A tryptophan stands out from a helix of the target, the putative ACR (COG1430) from Bulleidia extructa. A phenylalanine and a leucine share its helix, and neighbouring loops add more aromatic rings, with charged side chains among them.

Target sequence: MNQKVLILSDRTEIPVRVADTFWLRLKGLMFDKSLEGGLFFPNVSRVHTNFMRFTIDVVYLDQTMKVLDWETLPAWRIGKKVKQAKHVLELNQGVAQSFKKGEQIKEKEHEY

Starting binder, a helical miniprotein of 82 residues: GKSLKEKVKEVAEKLGVDDDEKQILKALAYLAKKKLGKVTRRELEALVKLIRWFRKDEPEDFKHYVKALKERAKILEAEEEQ

Predicted complex (target, then binder):
């Protein structure tokens, strides 16, 4: 499983799985009961929550990992279209409030 | 009741699902049954809508989704039939 750690400007670290296979990009969090950490979708600009069992936060990032916007998305919805979005990050509800619009997100490899 | 295989066939015929969409539908339907225990016709129709949304939104990647899920669908279907 490909994992990374995202680093916010306040040094908060968020461990994420990276959705880098076509299966994981398609399946996402469908049918799951919960999310540990986050699920990062590189080169994806749109999200849906069909078949999810819980509400998530979605953070929209531009090509350089700058925060463009975020929203809280209940199950059975399609996320908004965000201009310039190139990556998305799915998080547990309440976590996206730590992200500031315009903030540059850094990443490091998960070594374990 | 009718088997998941029969429900998938009926929904695919009702909605005019082509072979590529059907491969993805099978993979997701059998995964849904594995995770949720039961899959209704309404849920299968919702999966078709989602598959078509992916096809429209990511047309360049759709072939890759079909290829990646073709083998997965066979595995999940075989597990269910056991």
């Amino acid at each position: 499983m490909n994992q990374k750690v995202l680093i916010l400007s306040d040094r908060t670290e968020i461990p994420v799985r990276v959705a880098d296979t076509f299966w994981l990009r398609l399946k996402g969090l469908m049918f799951d009961k919960s999310l540990e950490g986050g699920l990062f979708f590189p080169n994806v600009s749109r999200v849906h929550t069909n078949f999810m069992r819980f509400t998530i936060d979605v953070v929209y990032l531009d090509q350089t990992m700058k925060v463009l916007d975020w929203e809280t998305l209940p199950a059975w919805r399609i996320g908004k279209k965000v201009k310039q979005a190139k990556h998305v990050l799915e998080l547990n509800q309440g976590v996206a409030q730590s992200f500031k619009k315009g903030e540059q997100i850094k990443e490091k490899e998960h070594e374990y | 009741g009718k088997s998941l295989k029969e429900k998938v066939k009926e929904v695919a015929e009702k909605l005019g699902v082509d072979d590529d969409e059907k491969q993805i539908l099978k993979a997701l339907a059998y995964l849904a049954k594995k995770k949720l225990g039961k899959v209704t016709r309404r849920e299968l129709e919702a999966l078709v809508k989602l598959i078509r949304w992916f096809r429209k939104d990511e047309p360049e990647d759709f072939k890759h989704y079909v290829k990646a899920l073709k083998e997965r669908a066979k595995i999940l279907e075989a597990e269910e039939e056991q």

Every structure and binding effect described here is computed, and none is an experimental result.

At the start, the binder's second helix lies against target Trp23, Leu26, Lys27 and Phe31. Its third helix covers the target loop around His48 and Phe51, and its fourth meets target Phe22, Trp23 and Leu26. Each step makes one or more replacements in the running best, which is initially the starting binder.

What happens when L31A, D57N and R72A are made together? Predicted binding is far weaker, and the starting binder stays. Beforehand, binder Leu31 touches target Trp23, Lys27 and Phe31, binder Asp57 meets target Arg46, and binder Arg72 rests on target Trp23. The variant cannot be placed reliably on the target. Trimming two large side chains probably uncovers the tryptophan, although no single replacement can be blamed.

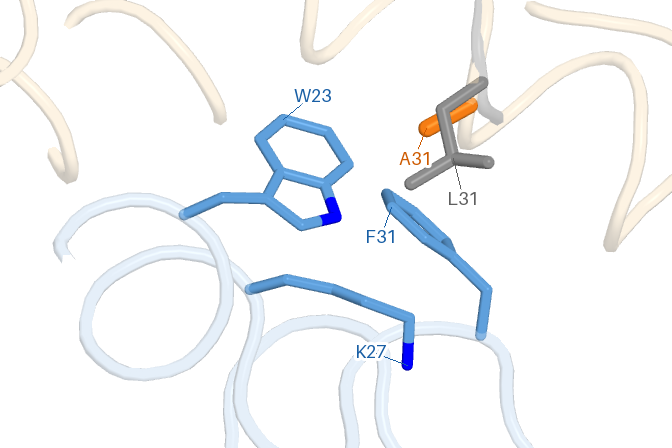
L31A, with the variant laid onto the earlier design's pose, showing the old side chain in gray, the new one in orange, and target Trp23, Lys27 and Phe31 in blue. Each close-up shows one of several predicted models, with close polar atoms joined by dashes; a bond that most other predictions lack is treated as absent in the text.

How does D61N, in the fourth helix, fare? It makes predicted binding stronger and is carried forward. Binder Asn61 lies against target Phe22, just as the aspartate does, so the gains are elsewhere. Target Arg25 now forms a salt bridge with binder Glu58 and touches binder Tyr65, while binder Ile24 reaches target Leu26. Removing a charge while keeping a small polar side chain may let this region settle against the target helix.

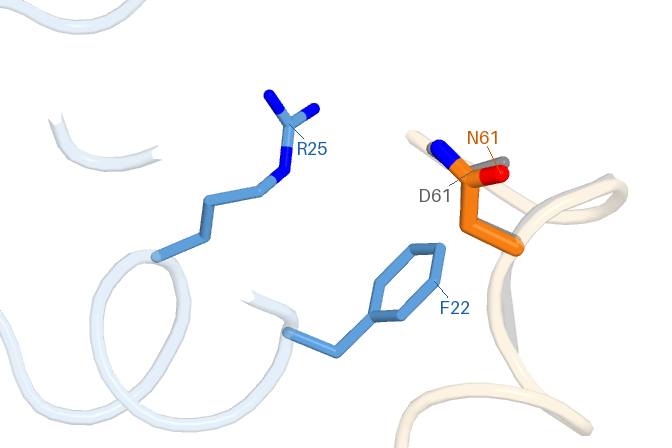
D61N beside target Phe22 and Arg25.

What does H64G do, one turn along that helix? Predicted binding is weaker, so the histidine stays. Its ring rests against target Phe22, which glycine hardly reaches, and binder Ile24 also loses target Leu26. The likely cost is the missing ring, perhaps compounded by glycine's tendency to loosen a helix.

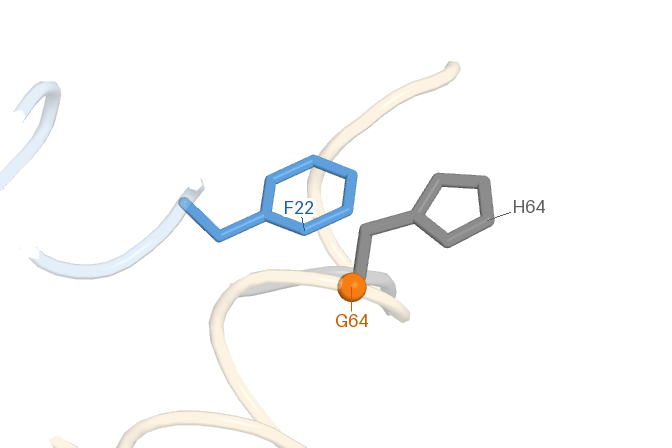
H64G next to target Phe22.

What follows from reversing a charge in the fourth helix with R72E? The result is much weaker predicted binding, and the running best is unchanged. Glutamate still lies against target Trp23, and binder Leu28 gains contact with that ring. However, binder Glu58 and Tyr65 both lose target Arg25, and binder Ile24 loses target Leu26. In this setting, the replacement seems to shift how the binder sits on the target helix.

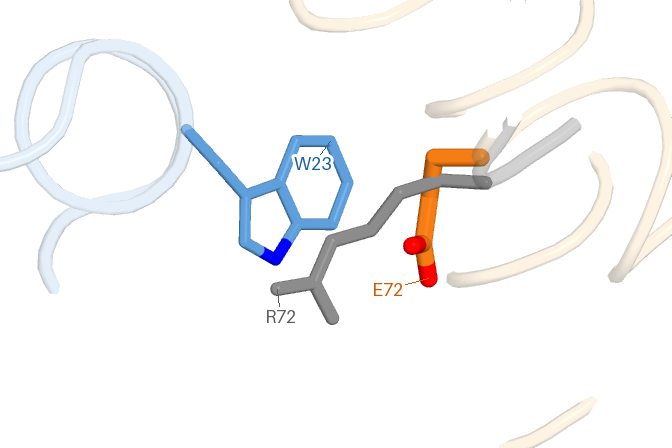
R72E alongside target Trp23.

How does the design respond to N61F? Predicted binding becomes far weaker, and binder Asn61 is kept. The asparagine touches target Phe22, and a second ring might seem a natural partner there, yet the variant has no dependable bound arrangement. Phenylalanine is also neutral, which suggests that this position needs small size or polarity as well as a lack of charge.

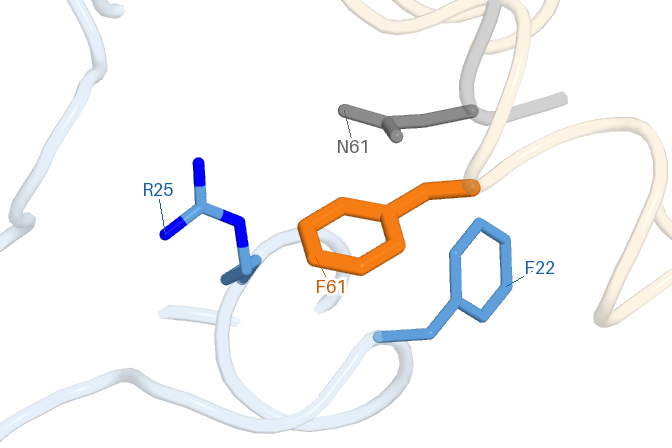
N61F with target Phe22 and Arg25.

What about E58S, in the loop between the third and fourth helices? This step gives far weaker predicted binding and is dropped. Binder Glu58 pairs with the positive charge of target Arg25, and with serine in its place the binder's position becomes uncertain. Serine is short and uncharged, so losing the salt bridge is a plausible cause.

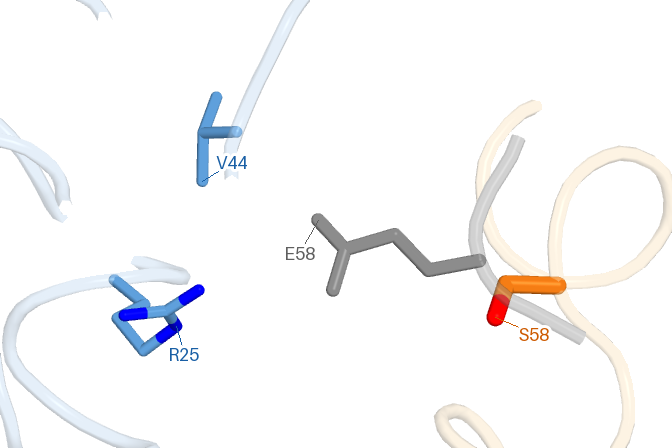
E58S with target Arg25 and Val44.

What comes of combining L28I, L50F and F54Y? Predicted binding is much weaker, and none is retained. In the running best, binder Leu28 touches target Leu26 from the second helix. From the third, binder Leu50 meets target Met30 and His48, and binder Phe54 meets target Leu26 and His48. No trustworthy complex emerges for the variant. Altered branching, extra bulk or an added hydroxyl could each disturb a close fit, but their effects cannot be separated here.

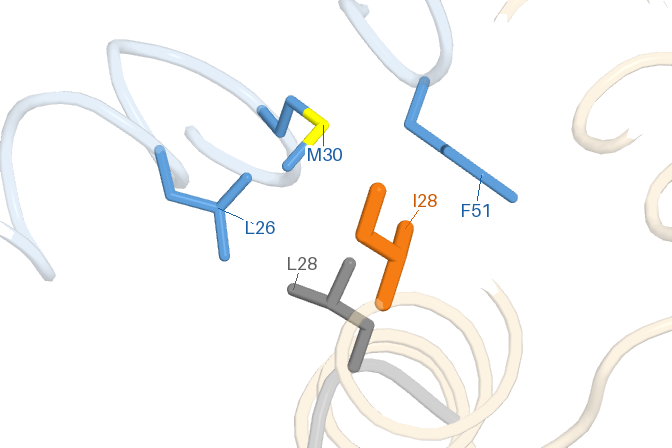
L28I among target Leu26, Met30 and Phe51.

What is the effect of Y65F, in the fourth helix? It leaves predicted binding far weaker, so the tyrosine remains. Binder Tyr65 lies against target Phe22, Arg25 and Leu26, whereas the phenylalanine variant cannot be positioned with confidence. Only a hydroxyl distinguishes the two. A polar tip may suit the surroundings of target Arg25, but the contacts do not explain so large an effect.

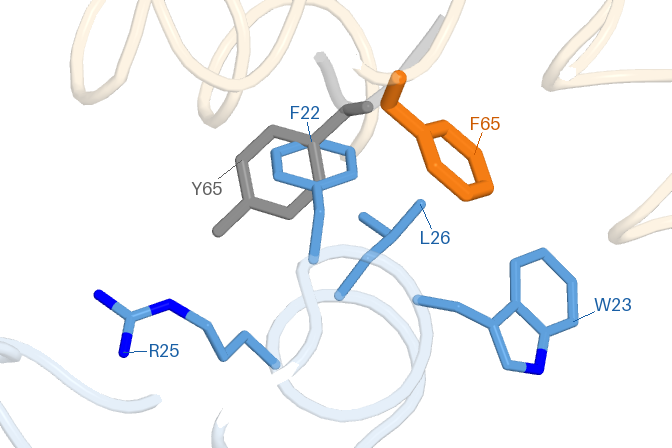
Y65F with target Phe22, Trp23, Arg25 and Leu26.

How do L36A, F54Y and E58F work out as a set? Predicted binding is again much weaker, and the set is discarded. Binder Leu36 ordinarily touches target Phe31, binder Phe54 touches target Leu26 and His48, and binder Glu58 pairs with target Arg25. The variant's contacts are too uncertain to read. Phenylalanine cannot form that salt bridge, which echoes E58S, though the other replacements may also contribute.

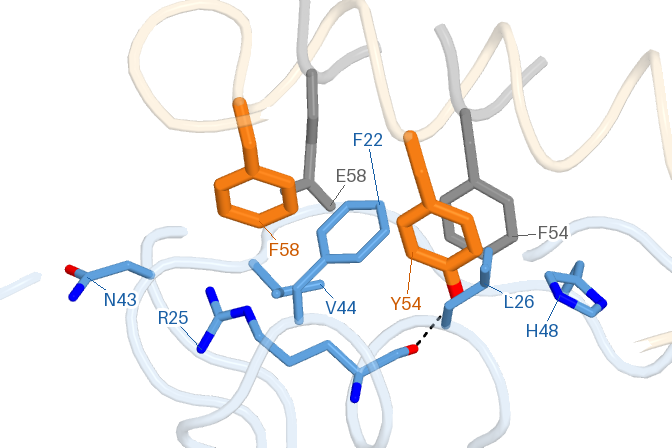
F54Y and E58F with target residues including Phe22, Arg25, Leu26 and His48.

Where does R72V lead? To far weaker predicted binding, with no change to the running best. Binder Arg72 lies against target Trp23, while the valine variant finds no convincing placement. Valine is short and branches close to the backbone, so it may both reach the ring poorly and suit the helix less well.

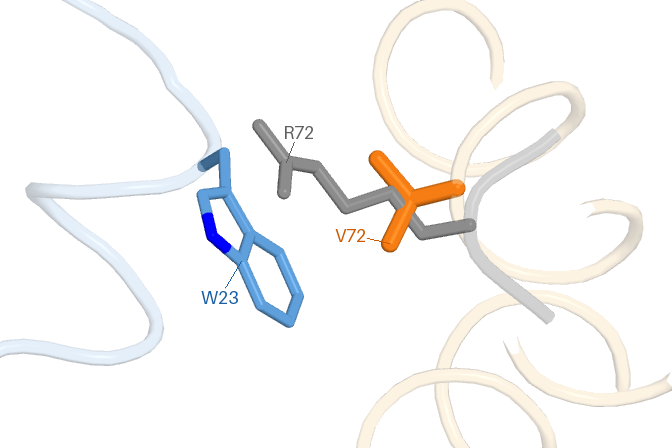
R72V near target Trp23.

What happens with K49R, L69A and R72E together? Predicted binding is far stronger, and all three join D61N in the running best. Binder position 49, in the third helix, has no lasting target contact as either lysine or arginine. In the fourth helix, Leu69 presses on target Trp23 and Leu26, whereas Ala69 only grazes them. Binder Glu72 now both lies against target Trp23 and forms a hydrogen bond with it, as a carboxylate can with an indole NH.

The second helix adjusts as well. Binder Ala27 gains target Trp23, binder Leu28 exchanges target Leu26 for Trp23, and binder Lys35 forms a salt bridge with target Asp32. Since R72E alone gives much weaker predicted binding, its effect appears to depend on its neighbours. The smaller Ala69 may leave room for the tryptophan to settle between the helices, but neither L69A nor K49R is tested alone.

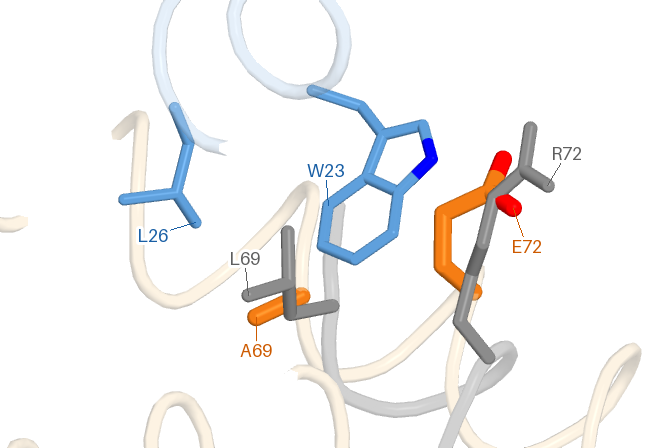
L69A and R72E with target Trp23 and Leu26.

How does the binder fare with K35I, H64E and L76A? Its predicted binding is far weaker, so these are set aside. Binder Ile35 keeps the lysine's contact with target Phe31 but cannot keep its salt bridge to target Asp32. Binder Glu64 still touches target Phe22. The faint contact between binder Leu76 and target Trp23 disappears with alanine, and binder Leu31 also loses that ring. Both the broken charge pair and the less covered tryptophan could matter.

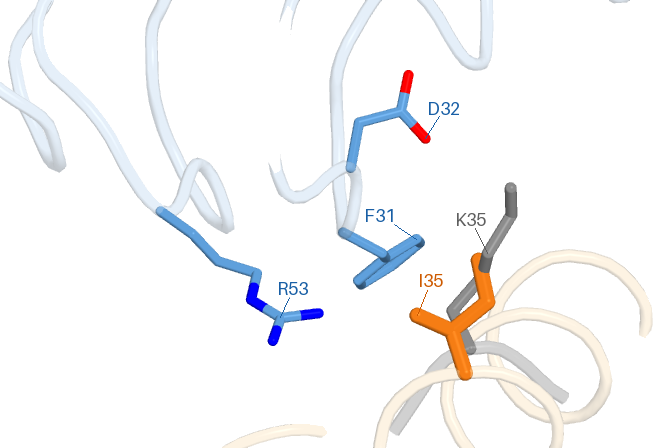
K35I with target Phe31, Asp32 and Arg53.

What results from E43D, L50Y and A68G? Predicted binding turns out much weaker, and the running best stands. Binder Asp43 touches target Phe51 as the glutamate does. Binder Tyr50 retains target Met30 and His48 and reaches target Leu26, forming a hydrogen bond to its backbone, while binder Tyr65 gains one to target Arg25. However, binder Gly68 gives up the alanine's contacts with target Phe22 and Trp23, and binder Phe54 loses target His48. The new hydrogen bonds apparently do not make up for lost packing or a more flexible helix.

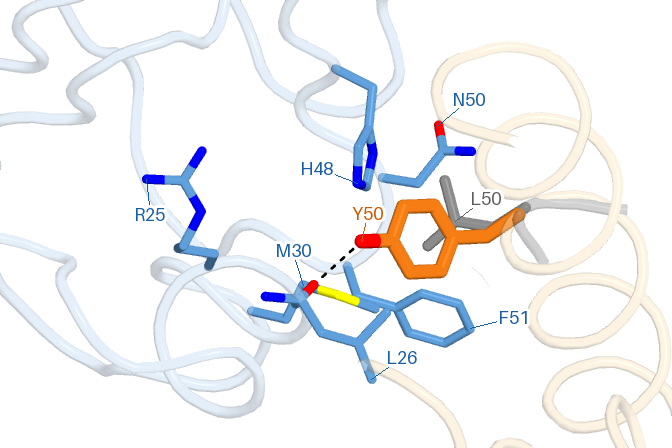
L50Y amid target residues including Leu26, Met30, His48 and Phe51.

What does L47Q do in the third helix? Weaker predicted binding follows, and the leucine is kept. Either side chain touches target Phe51, and the variant even adds contacts from binder Leu28 to target Met30 and from binder Leu50 to target Phe51. The contacts alone therefore do not explain the outcome. A polar amide may be more costly to shield from water than leucine is.

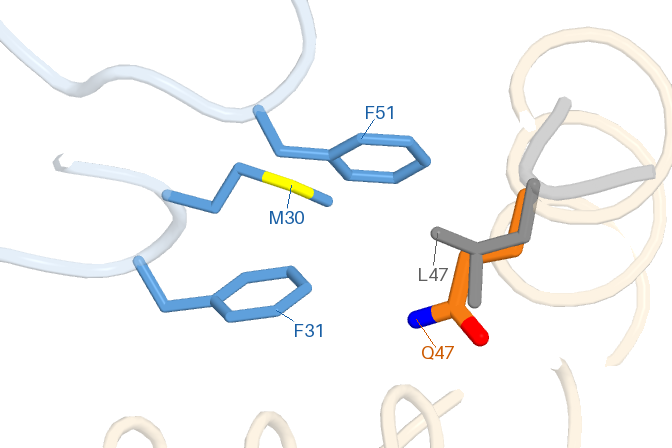
L47Q with target Met30, Phe31 and Phe51.

And A32M, in the second helix? Predicted binding is about the same, so the running best keeps its alanine. Binder Ala32 touches target Phe31, while methionine reaches target Phe51 as well, and binder Leu28 gains target Met30. There seems to be room for a longer, flexible side chain, but no clear benefit from filling it.

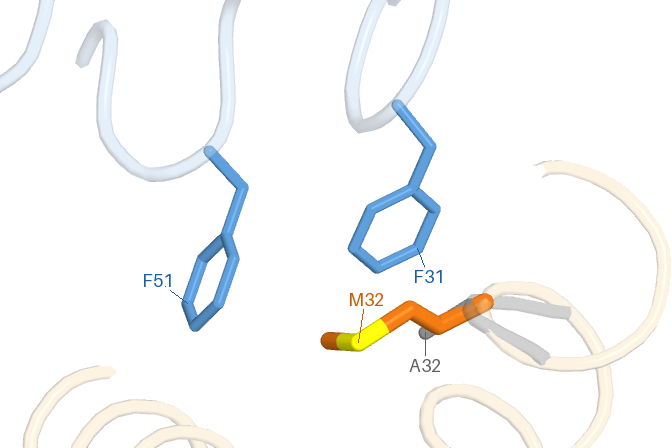
A32M beside target Phe31 and Phe51.

How does Y65R compare with the running best? It comes out weaker in predicted binding and is not adopted. Binder Tyr65 sits against target Phe22, Arg25 and Leu26, but arginine only brushes Phe22 and Leu26. Elsewhere, binder Asp57 gains a salt bridge to target Arg46 and binder Leu28 reaches target Met30, apparently without offsetting the loss. Together with Y65F, this suggests that tyrosine's ring and polar tip are both useful.

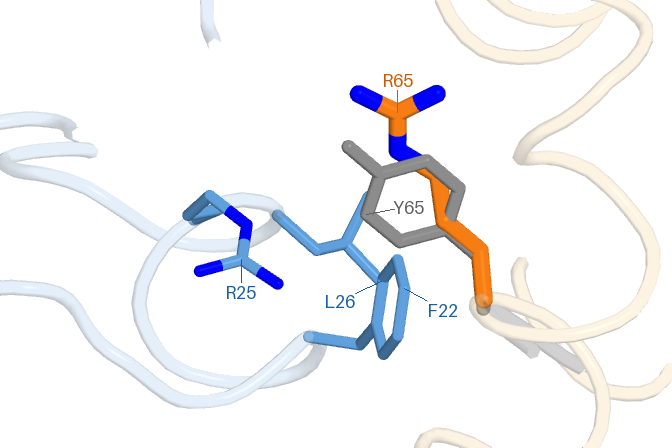
Y65R with target Phe22, Arg25 and Leu26.

What if Y65R is accompanied by K35M and E43D? Predicted binding is far weaker, and all three are dropped. The original binder residues serve separate patches: Tyr65 the target helix, Lys35 target Phe31 and Asp32, and Glu43 target Phe51. How the variant would sit on the target is unclear. Methionine, like isoleucine, cannot form the salt bridge at position 35, which may add to the cost of replacing the tyrosine.

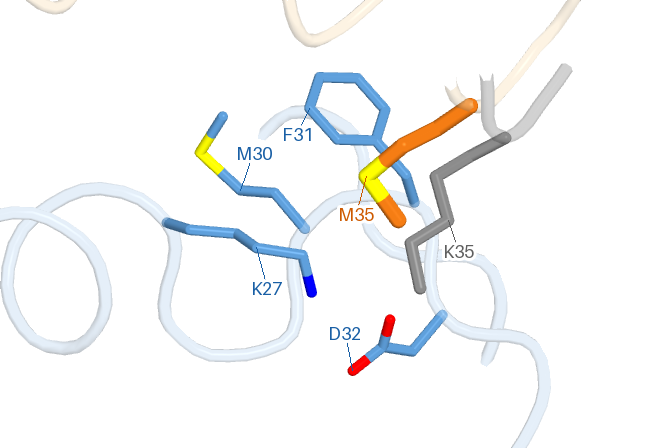
K35M with target Lys27, Met30, Phe31 and Asp32.

What does the larger side chain of L47W bring? It brings much weaker predicted binding, so binder Leu47 stays. Tryptophan keeps the leucine's contact with target Phe51 and adds target Phe31. Meanwhile, on the binder's second helix, Leu28 loses target Trp23, Lys35 loses its salt bridge to target Asp32, and Leu36 loses target Arg53. The bulky ring probably nudges that helix out of place.

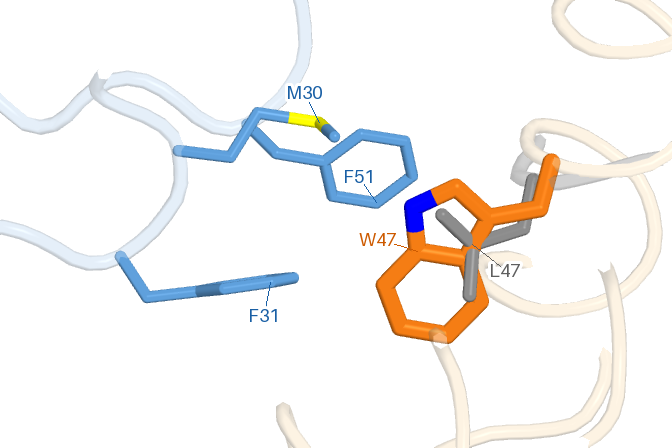
L47W with target Met30, Phe31 and Phe51.

The best design overall carries K49R, D61N, L69A and R72E. Its predicted binding is far stronger than that of the starting binder, and its interface is modelled with confidence.

Final sequence: GKSLKEKVKEVAEKLGVDDDEKQILKALAYLAKKKLGKVTRRELEALVRLIRWFRKDEPENFKHYVKAAKEEAKILEAEEEQ

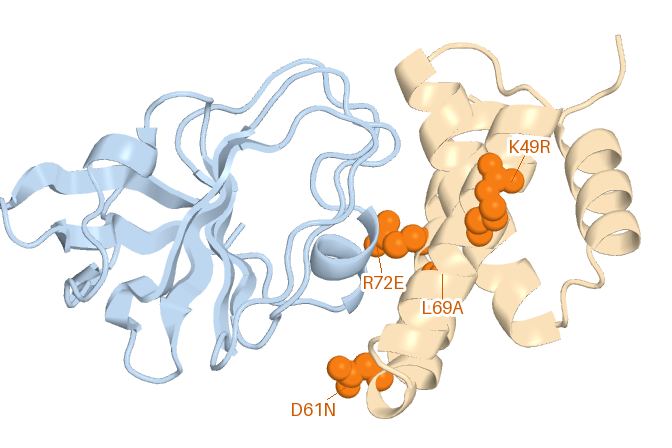
The whole final complex, with the target in pale blue, the binder in pale orange, and side chains that differ from the start as orange spheres.

Around target Trp23, the predictions favor a nonpolar lining with a hydrogen bond acceptor. Binder Ala27, Leu28, Leu31 and Ala68 supply the lining and Glu72 the acceptor, although that glutamate is favored only in the company of Ala69 and Arg49. Beside target Phe22, they favor a small, neutral, polar residue at binder position 61, histidine over glycine at 64, and tyrosine at 65.

Over the target's loops, the preferred design uses moderately sized hydrophobic side chains: binder Leu36 on target Phe31, binder Leu47 on target Phe51, and binder Leu50 on target Met30 and His48. Binder position 32 accepts alanine or methionine. The rings of binder Trp53 and Phe54 also cover target His48, though the former is never varied and the latter never alone. Salt bridges complete the interface, with an acid at binder position 58 facing target Arg25 and a lysine at 35 facing target Asp32.

The predictions argue against giving up those charge partners, placing a bulky ring at binder position 47 or 61, making position 47 polar, or putting glycine on the contact face of the fourth helix. They favor side chains that preserve the fit across all three contacting helices over those that gain a local contact at its expense.